Shaping a nanobody against acyl carrier protein

The target was a bacterial acyl carrier protein, the small acidic protein that holds growing acyl chains during biosynthesis. The site spanned helices and loops, where a patch of leucines and valines lay among aspartates and glutamates.

Target sequence: MNSIQNDVRNFVAENFLFGEDPASLHNDDSFLETGIIDSTGVLELVAFIEDHYDVAVDDDELVPENLDSIDRLITFIESKLKELA

Starting nanobody: EVQLLESGGGEVQPGGSLRLSCAASGFPISSYAVSWYRQAPGKQREWVSTIITDGRTLYAESVKGRFTISRDNAKNTLYLQMSSLRAEDTAVYYCATADPDEPPRLWPFPFYWGQGTLVTVKP

Predicted structure:
């Protein structure tokens, strides 16, 4: 559980927060409203999830309820991993 | 030039219905994922619904079964049929789409936004 949060927070910090304090990113902050991730960044995030967790993300899962914050990503990844178990 | 113009907002009683329209220009609405978002006073924008290029419709959990997204390709117009409206549905409703000149066309963070139309559900 902490490992998913750490994985996702580290990826976002390393790829989108360069030059900013990672502690300023809260798990419930909206990526859309903060603007820290753009359209290309979402594709990189999805590719990270698919590669790191060995899951597939379908086109109909590319929605803000799954992707728009750290908390939503954790929940989404957990649900995908449950499907494989 | 991409433009999106929402209309159809207004005041409605709880349990009532409204139909929102979004007139699109500068791109064919059938070729892109197009979405409705809403923003209540003091809150962040919230995704409501998307129709993707192949016609599949996607809904936020809070509106499933009450809202229906559709499009009319001949009129280049997106619609949101809202029913069983509740006080928590009060918000400014926006239509939105990705940049038509940029891949991918199915990504969740739209680039172009309309000006919004206000829906008020009286308590």
């Amino acid at each position: 559980m902490n490992s998913i949060q750490n994985d996702v927070r580290n990826f976002v910090a390393e790829n989108f927060l360069f030059g900013e304090d990672p502690a300023s990113l809260h798990n419930d902050d909206s990526f859309l409203e903060t603007g820290i991730i753009d359209s290309t960044g979402v594709l990189e995030l999805v590719a990270f999830i698919e590669d790191h967790y060995d899951v597939a993300v379908d086109d109909d899962e590319l929605v803000p309820e799954n992707l728009d914050s750290i908390d939503r990503l954790i929940t989404f990844i957990e649900s995908k991993l449950k499907e494989l178990a | 030039e991409v433009q999106l113009l929402e209309s159809g907002g207004g005041e409605v009683q709880p349990g009532g219905s409204l139909r929102l329209s979004c007139a699109a220009s500068g791109f064919p609405i059938s070729s892109y994922a197009v979405s409705w978002y809403r923003q209540a006073p003091g809150k962040q924008r919230e995704w409501v619904s998307t129709i993707i290029t192949d016609g599949r419709t996607l809904y936020a959990e809070s509106v499933k079964g009450r809202f229906t997204i559709s499009r009319d390709n001949a009129k280049n117009t997106l619609y949101l049929q809202m029913s069983s409206l509740r006080a928590e549905d009060t918000a400014v409703y926006y239509c939105a789409t990705a940049d038509p000149d940029e891949p991918p066309r199915l990504w969740p963070f739209p680039f172009y936004w309309g000006q919004g139309t206000l829906v008020t559900v009286k308590p």

Numbering ran sequentially along each chain, without an antibody scheme. All structures and effects on binding were computed, and none was measured.

At the start, the nanobody's framework met target Leu32, Glu33 and Val63 through Glu65. CDR2 reached target Asp60 and Val63, while CDR3 laid Pro108 and Phe109 around target Val42. Each candidate was built from the best design so far, the incumbent, and compared with it.

The first candidate put histidine in place of Leu58 in CDR2, and, in CDR3, tryptophan in place of Pro104 and leucine in place of Trp107. Only Leu58 had steady partners, target Asp60 and Val63. Predicted binding was greatly reduced. No reliable pose emerged, and no single swap could be blamed.

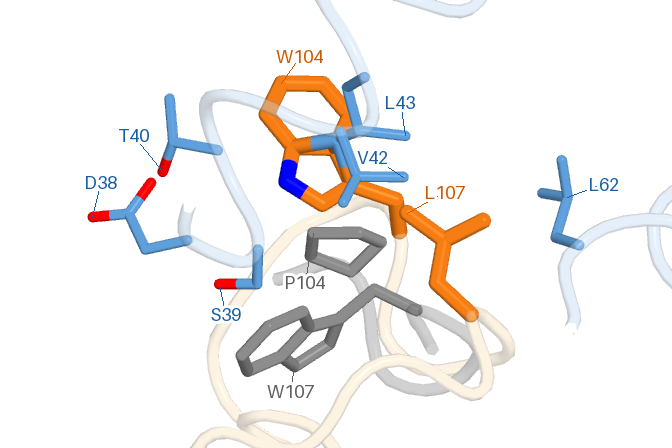
The Pro104 to tryptophan and Trp107 to leucine swaps near target Ser39, Leu43 and Leu62, with old side chains gray, new ones orange and target residues blue. The close-ups each come from a single predicted structure, whose polar contacts are dashed; the discussion ignores those that don't recur across predictions.

Next came tyrosine in place of Leu58, glutamate in place of Pro104 and leucine in place of Pro108, which had rested on target Val42, Leu62 and Leu67. The predicted effect was negative. The pose was too uncertain to explain why.

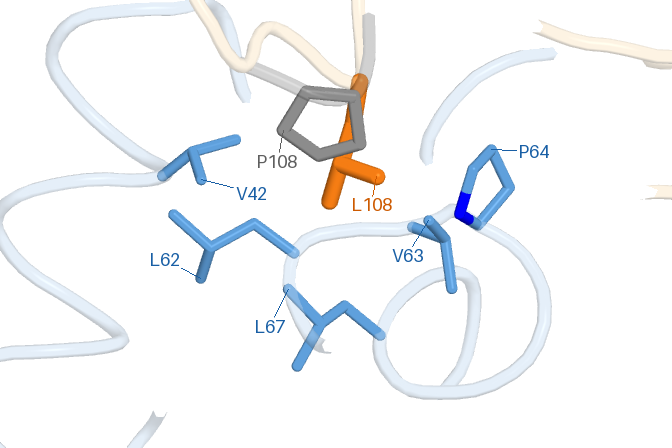
Leucine in place of Pro108, near target Val42, Leu62 and Leu67.

Glutamate in place of Pro104, a residue without a steady partner, was then tried alone. It was predicted to be neutral, and the incumbent stayed. The glutamate only grazed target Leu43, suggesting a peripheral position.

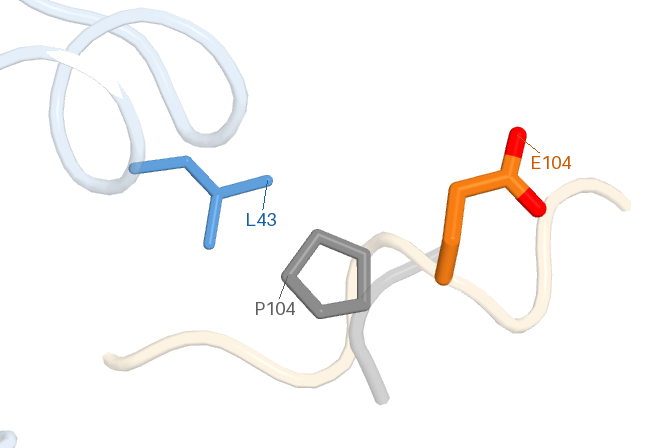
Glutamate in place of Pro104, beside target Leu43.

Another candidate carried lysine in place of Arg56, phenylalanine in place of Trp107 and lysine in place of Pro108. Arg56, in CDR2, had formed a salt bridge with target Asp60. The modelled interaction got much weaker, with no dependable pose. Burying a charge at binder position 108 may have been costly, though that swap was not isolated.

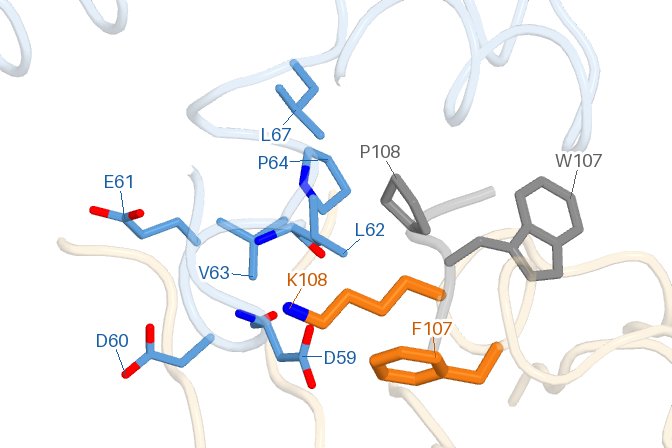
Lysine in place of Pro108 and phenylalanine in place of Trp107, overlaid on the earlier pose near target Leu62 and Leu67.

Glutamate in place of Pro104 returned alongside asparagine in place of Leu106, also in CDR3. Neither old residue had touched the target consistently. Predicted binding was improved, and both swaps entered the incumbent. Asn106 lay against target Ser39, while Glu104 again brushed target Leu43. Since the glutamate alone had been neutral, the asparagine appeared responsible, perhaps because a small polar side chain suited the neighbouring serine.

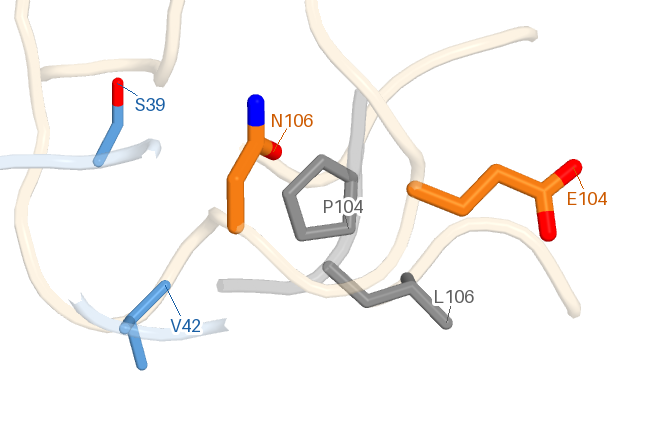
Asparagine in place of Leu106 and glutamate in place of Pro104 near target Ser39 and Val42, with the old binder overlaid on the new pose.

Then came glutamine in place of Asn106 and methionines in place of Trp107 and Phe109. In this incumbent, Asn106 met target Ser39, and Trp107 lay on target Asp59 and Leu62, hydrogen bonding to the latter's backbone. Phe109 nestled among target Phe31, Leu32, Ile37, Val42, Leu67 and Asp68. The combination was predicted to be strongly deleterious. Its pose was unresolved, but flexible methionines may have been poor substitutes for broad aromatic rings.

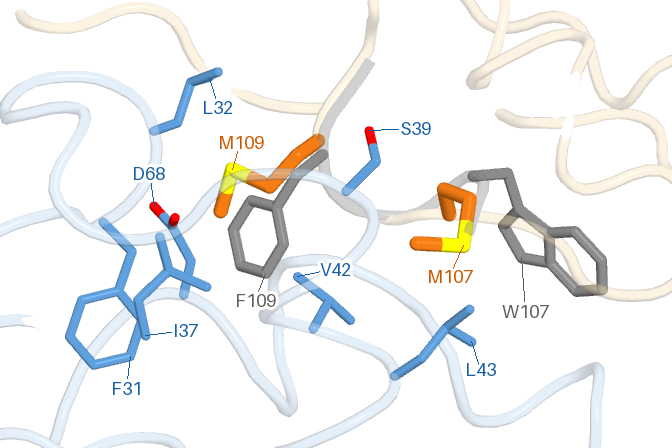
Methionines in place of Trp107 and Phe109, near target Phe31, Leu32, Ile37 and Val42.

Valine in place of Pro108 changed the residue facing target Val42, Leu62 and Leu67. The modelled interaction got stronger, and the swap was carried forward. Valine kept those partners and added target Pro64, so its compact, branched side chain probably filled the hydrophobic hollow better.

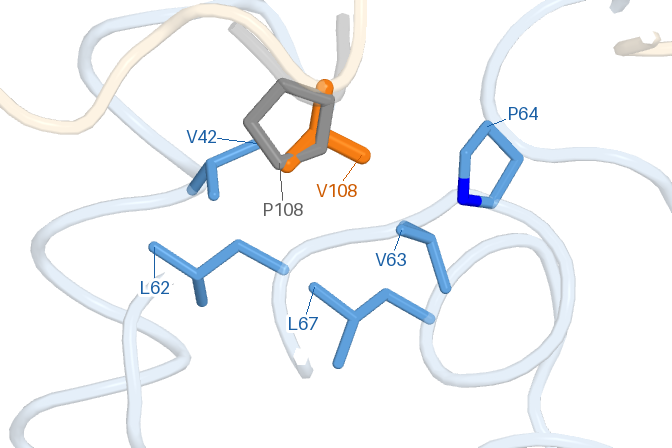
Valine in place of Pro108, among target Val42, Leu62, Pro64 and Leu67.

The next candidate had methionine in place of Val34, leucine in place of Arg56 and methionine in place of Leu58. Val34, in CDR1, had no regular contact; Arg56 had paired with target Asp58 and Asp60, and Leu58 had touched target Asp60 and Val63. Predicted binding was essentially unchanged, so nothing was kept. Met34 found no partner, Met58 preserved the leucine's contacts, and Leu56 leaned on target Asp59 and Asp60. Packing may have offset the lost salt bridges.

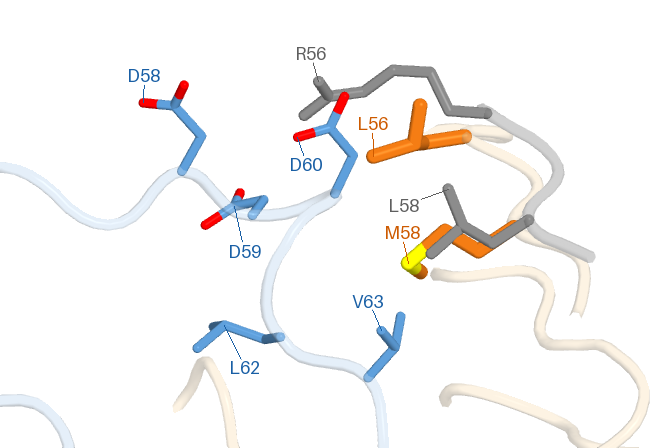
Methionine in place of Leu58 and leucine in place of Arg56, near target Asp59, Asp60 and Val63.

Leucine in place of Val108 revisited the hollow formed by target Val42, Leu62, Pro64 and Leu67. This was predicted to weaken binding. Leucine traded target Leu62 for Val63, and neighbouring Phe109 lost target Asp68, suggesting that the extra bulk displaced the loop.

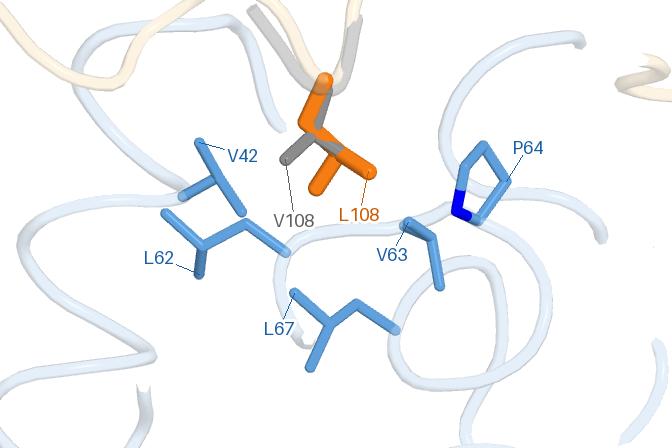
Leucine in place of Val108, near target Leu62, Val63 and Pro64.

Phenylalanine in place of Tyr59 removed a hydroxyl from a CDR2 residue that only skimmed target Glu65. The predicted effect was negligible, and the tyrosine stayed. Phenylalanine made the same glancing contact, so the hydroxyl apparently mattered little.

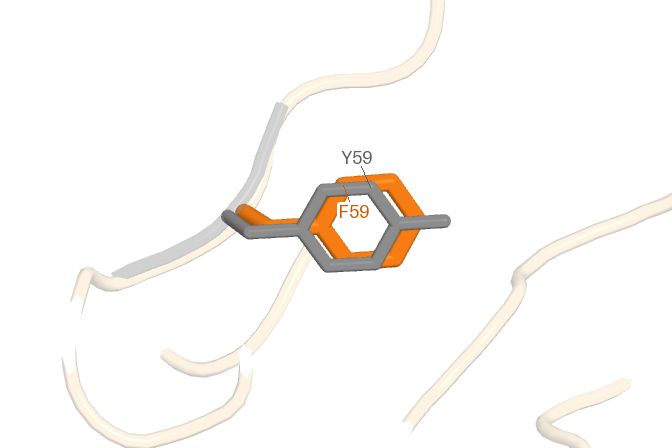
Phenylalanine in place of Tyr59, with no target residue near enough to draw.

Leucine in place of Arg105 was then paired with leucine in place of Val108. The CDR3 arginine had formed a salt bridge with target Asp59, hydrogen bonded to the backbone of target Val57 and rested on target Leu62. The predicted effect was strongly negative. Leu105 reached target Leu43 and Leu62 but made neither polar link, and Leu108 shifted as before. Trp107 lost target Asp59, while Phe109 gave up target Phe31 and Asp68 for Ser39. Losing the charge probably compounded the poor fit.

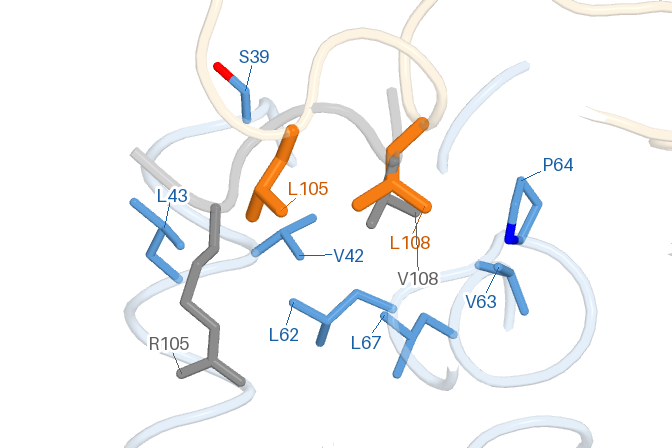
Leucines in place of Arg105 and Val108, near target Val42, Leu43 and Leu62.

Arginine in place of Leu58 came with asparagine in place of Glu102 and methionine in place of Val108. Glu102, in CDR3, had hydrogen bonded to target Ser39, while the other two held their usual contacts. Predicted binding was sharply reduced. Without a trustworthy pose, the cause remained open.

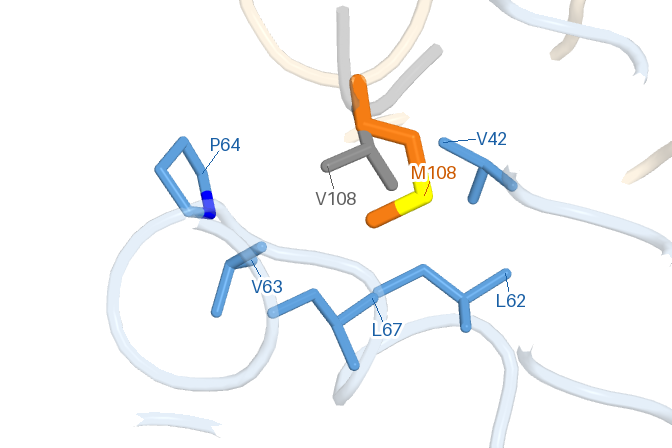
Methionine in place of Val108, near target Val42, Leu62 and Leu67.

Tyrosine in place of Leu58 was next tested alone, opposite target Asp60 and Val63. The modelled interaction got far weaker. The nanobody could not be placed reliably, but a rigid, bulky ring plausibly failed to fit where leucine had.

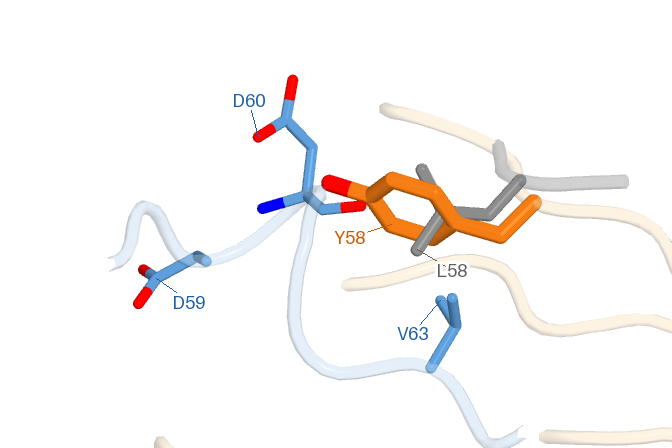
Tyrosine in place of Leu58, near target Asp60 and Val63.

Phenylalanine in place of Leu58 followed, with leucine in place of Ile52, a CDR2 residue touching target Asp59. The pair was predicted to be highly deleterious. Leu52 lost its contact, Phe58 kept target Asp60 but missed Val63, and Arg56 moved its salt bridge from target Asp60 to Asp59. This again suggested that rings suited binder position 58 poorly, although either swap could have contributed.

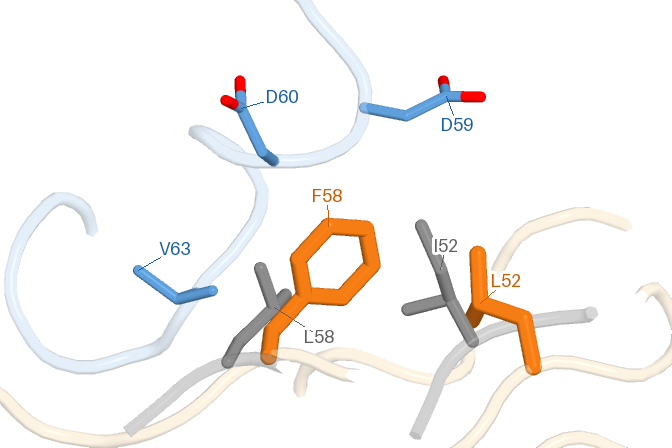
Phenylalanine in place of Leu58 and leucine in place of Ile52, near target Asp59, Asp60 and Val63.

Another candidate combined methionines in place of Val34 and Leu58 with glycine in place of Glu102. Val34 had no partner, Leu58 met target Asp60 and Val63, and Glu102 bonded to target Ser39. The predicted effect was positive, making this the incumbent. Met58 retained the leucine's partners, while Met34 and Gly102 had no lasting contacts. Arg56 gained a salt bridge to target Asp59, Pro103 reached target Leu43, and Arg105 lost its bond to target Val57. Glycine may have let CDR3 resettle, but no swap could be credited alone.

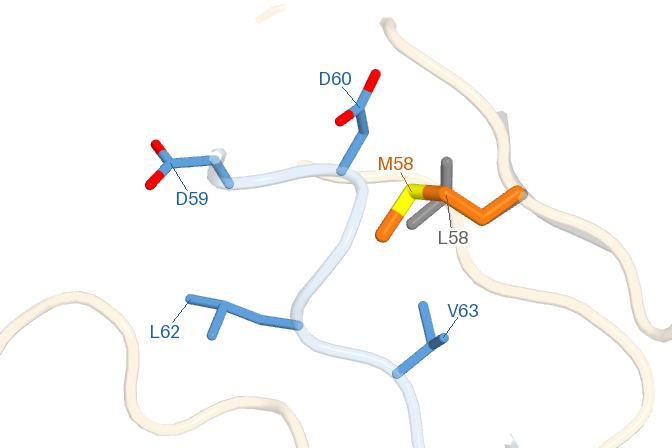
Methionine in place of Leu58, near target Asp60 and Val63.

Histidine in place of Asn106 came with methionine in place of Trp107 and serine in place of Phe109. Asn106 now only brushed target Ser39, whereas Trp107 held target Asp59 and Leu62, and Phe109 covered the patch around target Phe31. The swaps were predicted to weaken binding severely. No credible pose resulted, as had happened before when both aromatic rings were removed.

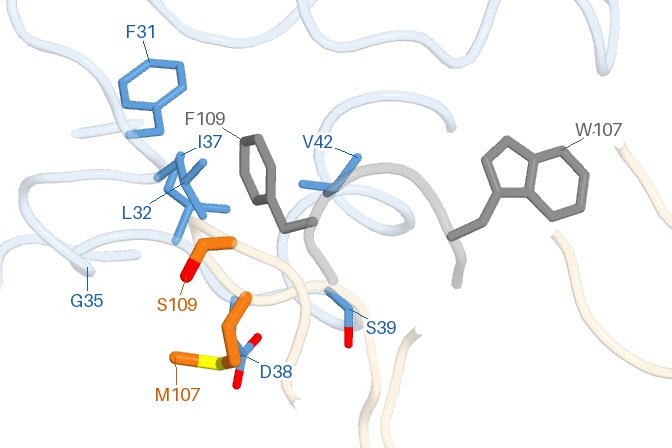
Serine in place of Phe109 and methionine in place of Trp107, overlaid on the earlier pose near target Phe31, Leu32 and Val42.

Methionine in place of Arg105 altered the residue that paired with target Asp59 and lay along target Leu62. Predicted binding was reduced. Methionine touched target Leu43 and Leu62, but that packing apparently could not repay the lost salt bridge.

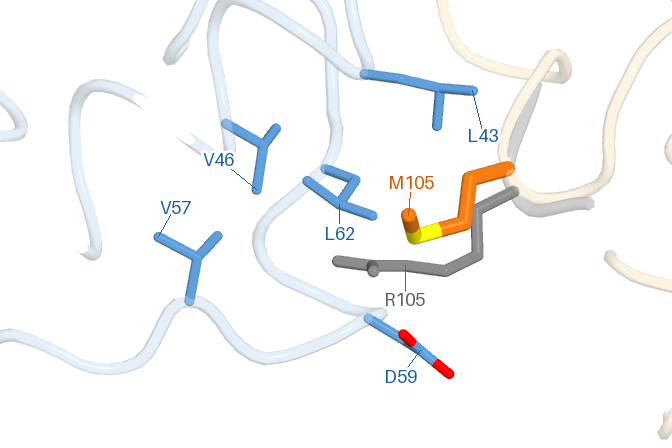
Methionine in place of Arg105, near target Leu43, Asp59 and Leu62.

The best design overall therefore carried Met34, Met58, Gly102, Glu104, Asn106 and Val108. Its predicted binding was greatly improved over the start, with moderate confidence in the modelled interface.

Final nanobody: EVQLLESGGGEVQPGGSLRLSCAASGFPISSYAMSWYRQAPGKQREWVSTIITDGRTMYAESVKGRFTISRDNAKNTLYLQMSSLRAEDTAVYYCATADPDGPERNWVFPFYWGQGTLVTVKP

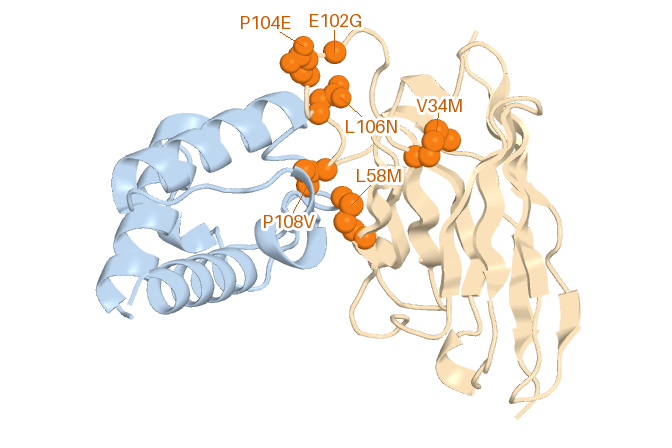
The final complex, with the target pale blue, the nanobody pale orange and its changed side chains as orange spheres.

The predictions favored a close hydrophobic fit bordered by positive charge. In the binder's CDR3, that meant compact Val108 between aromatic Trp107 and Phe109, polar Asn106 near target Ser39, and Arg105 facing target Asp59. In CDR2, position 58 suited leucine or methionine, and Arg56 paired with the target's aspartates, though it seemed replaceable. Framework Tyr37, Gln44, Arg45, Trp47, Glu61 and Trp113 supplied the same contacts at start and finish. The binder changes to avoid were extra bulk at 108, a ring at 58, loss of the charge at 105 and, judging only from combined swaps, removal of the aromatic pair at 107 and 109.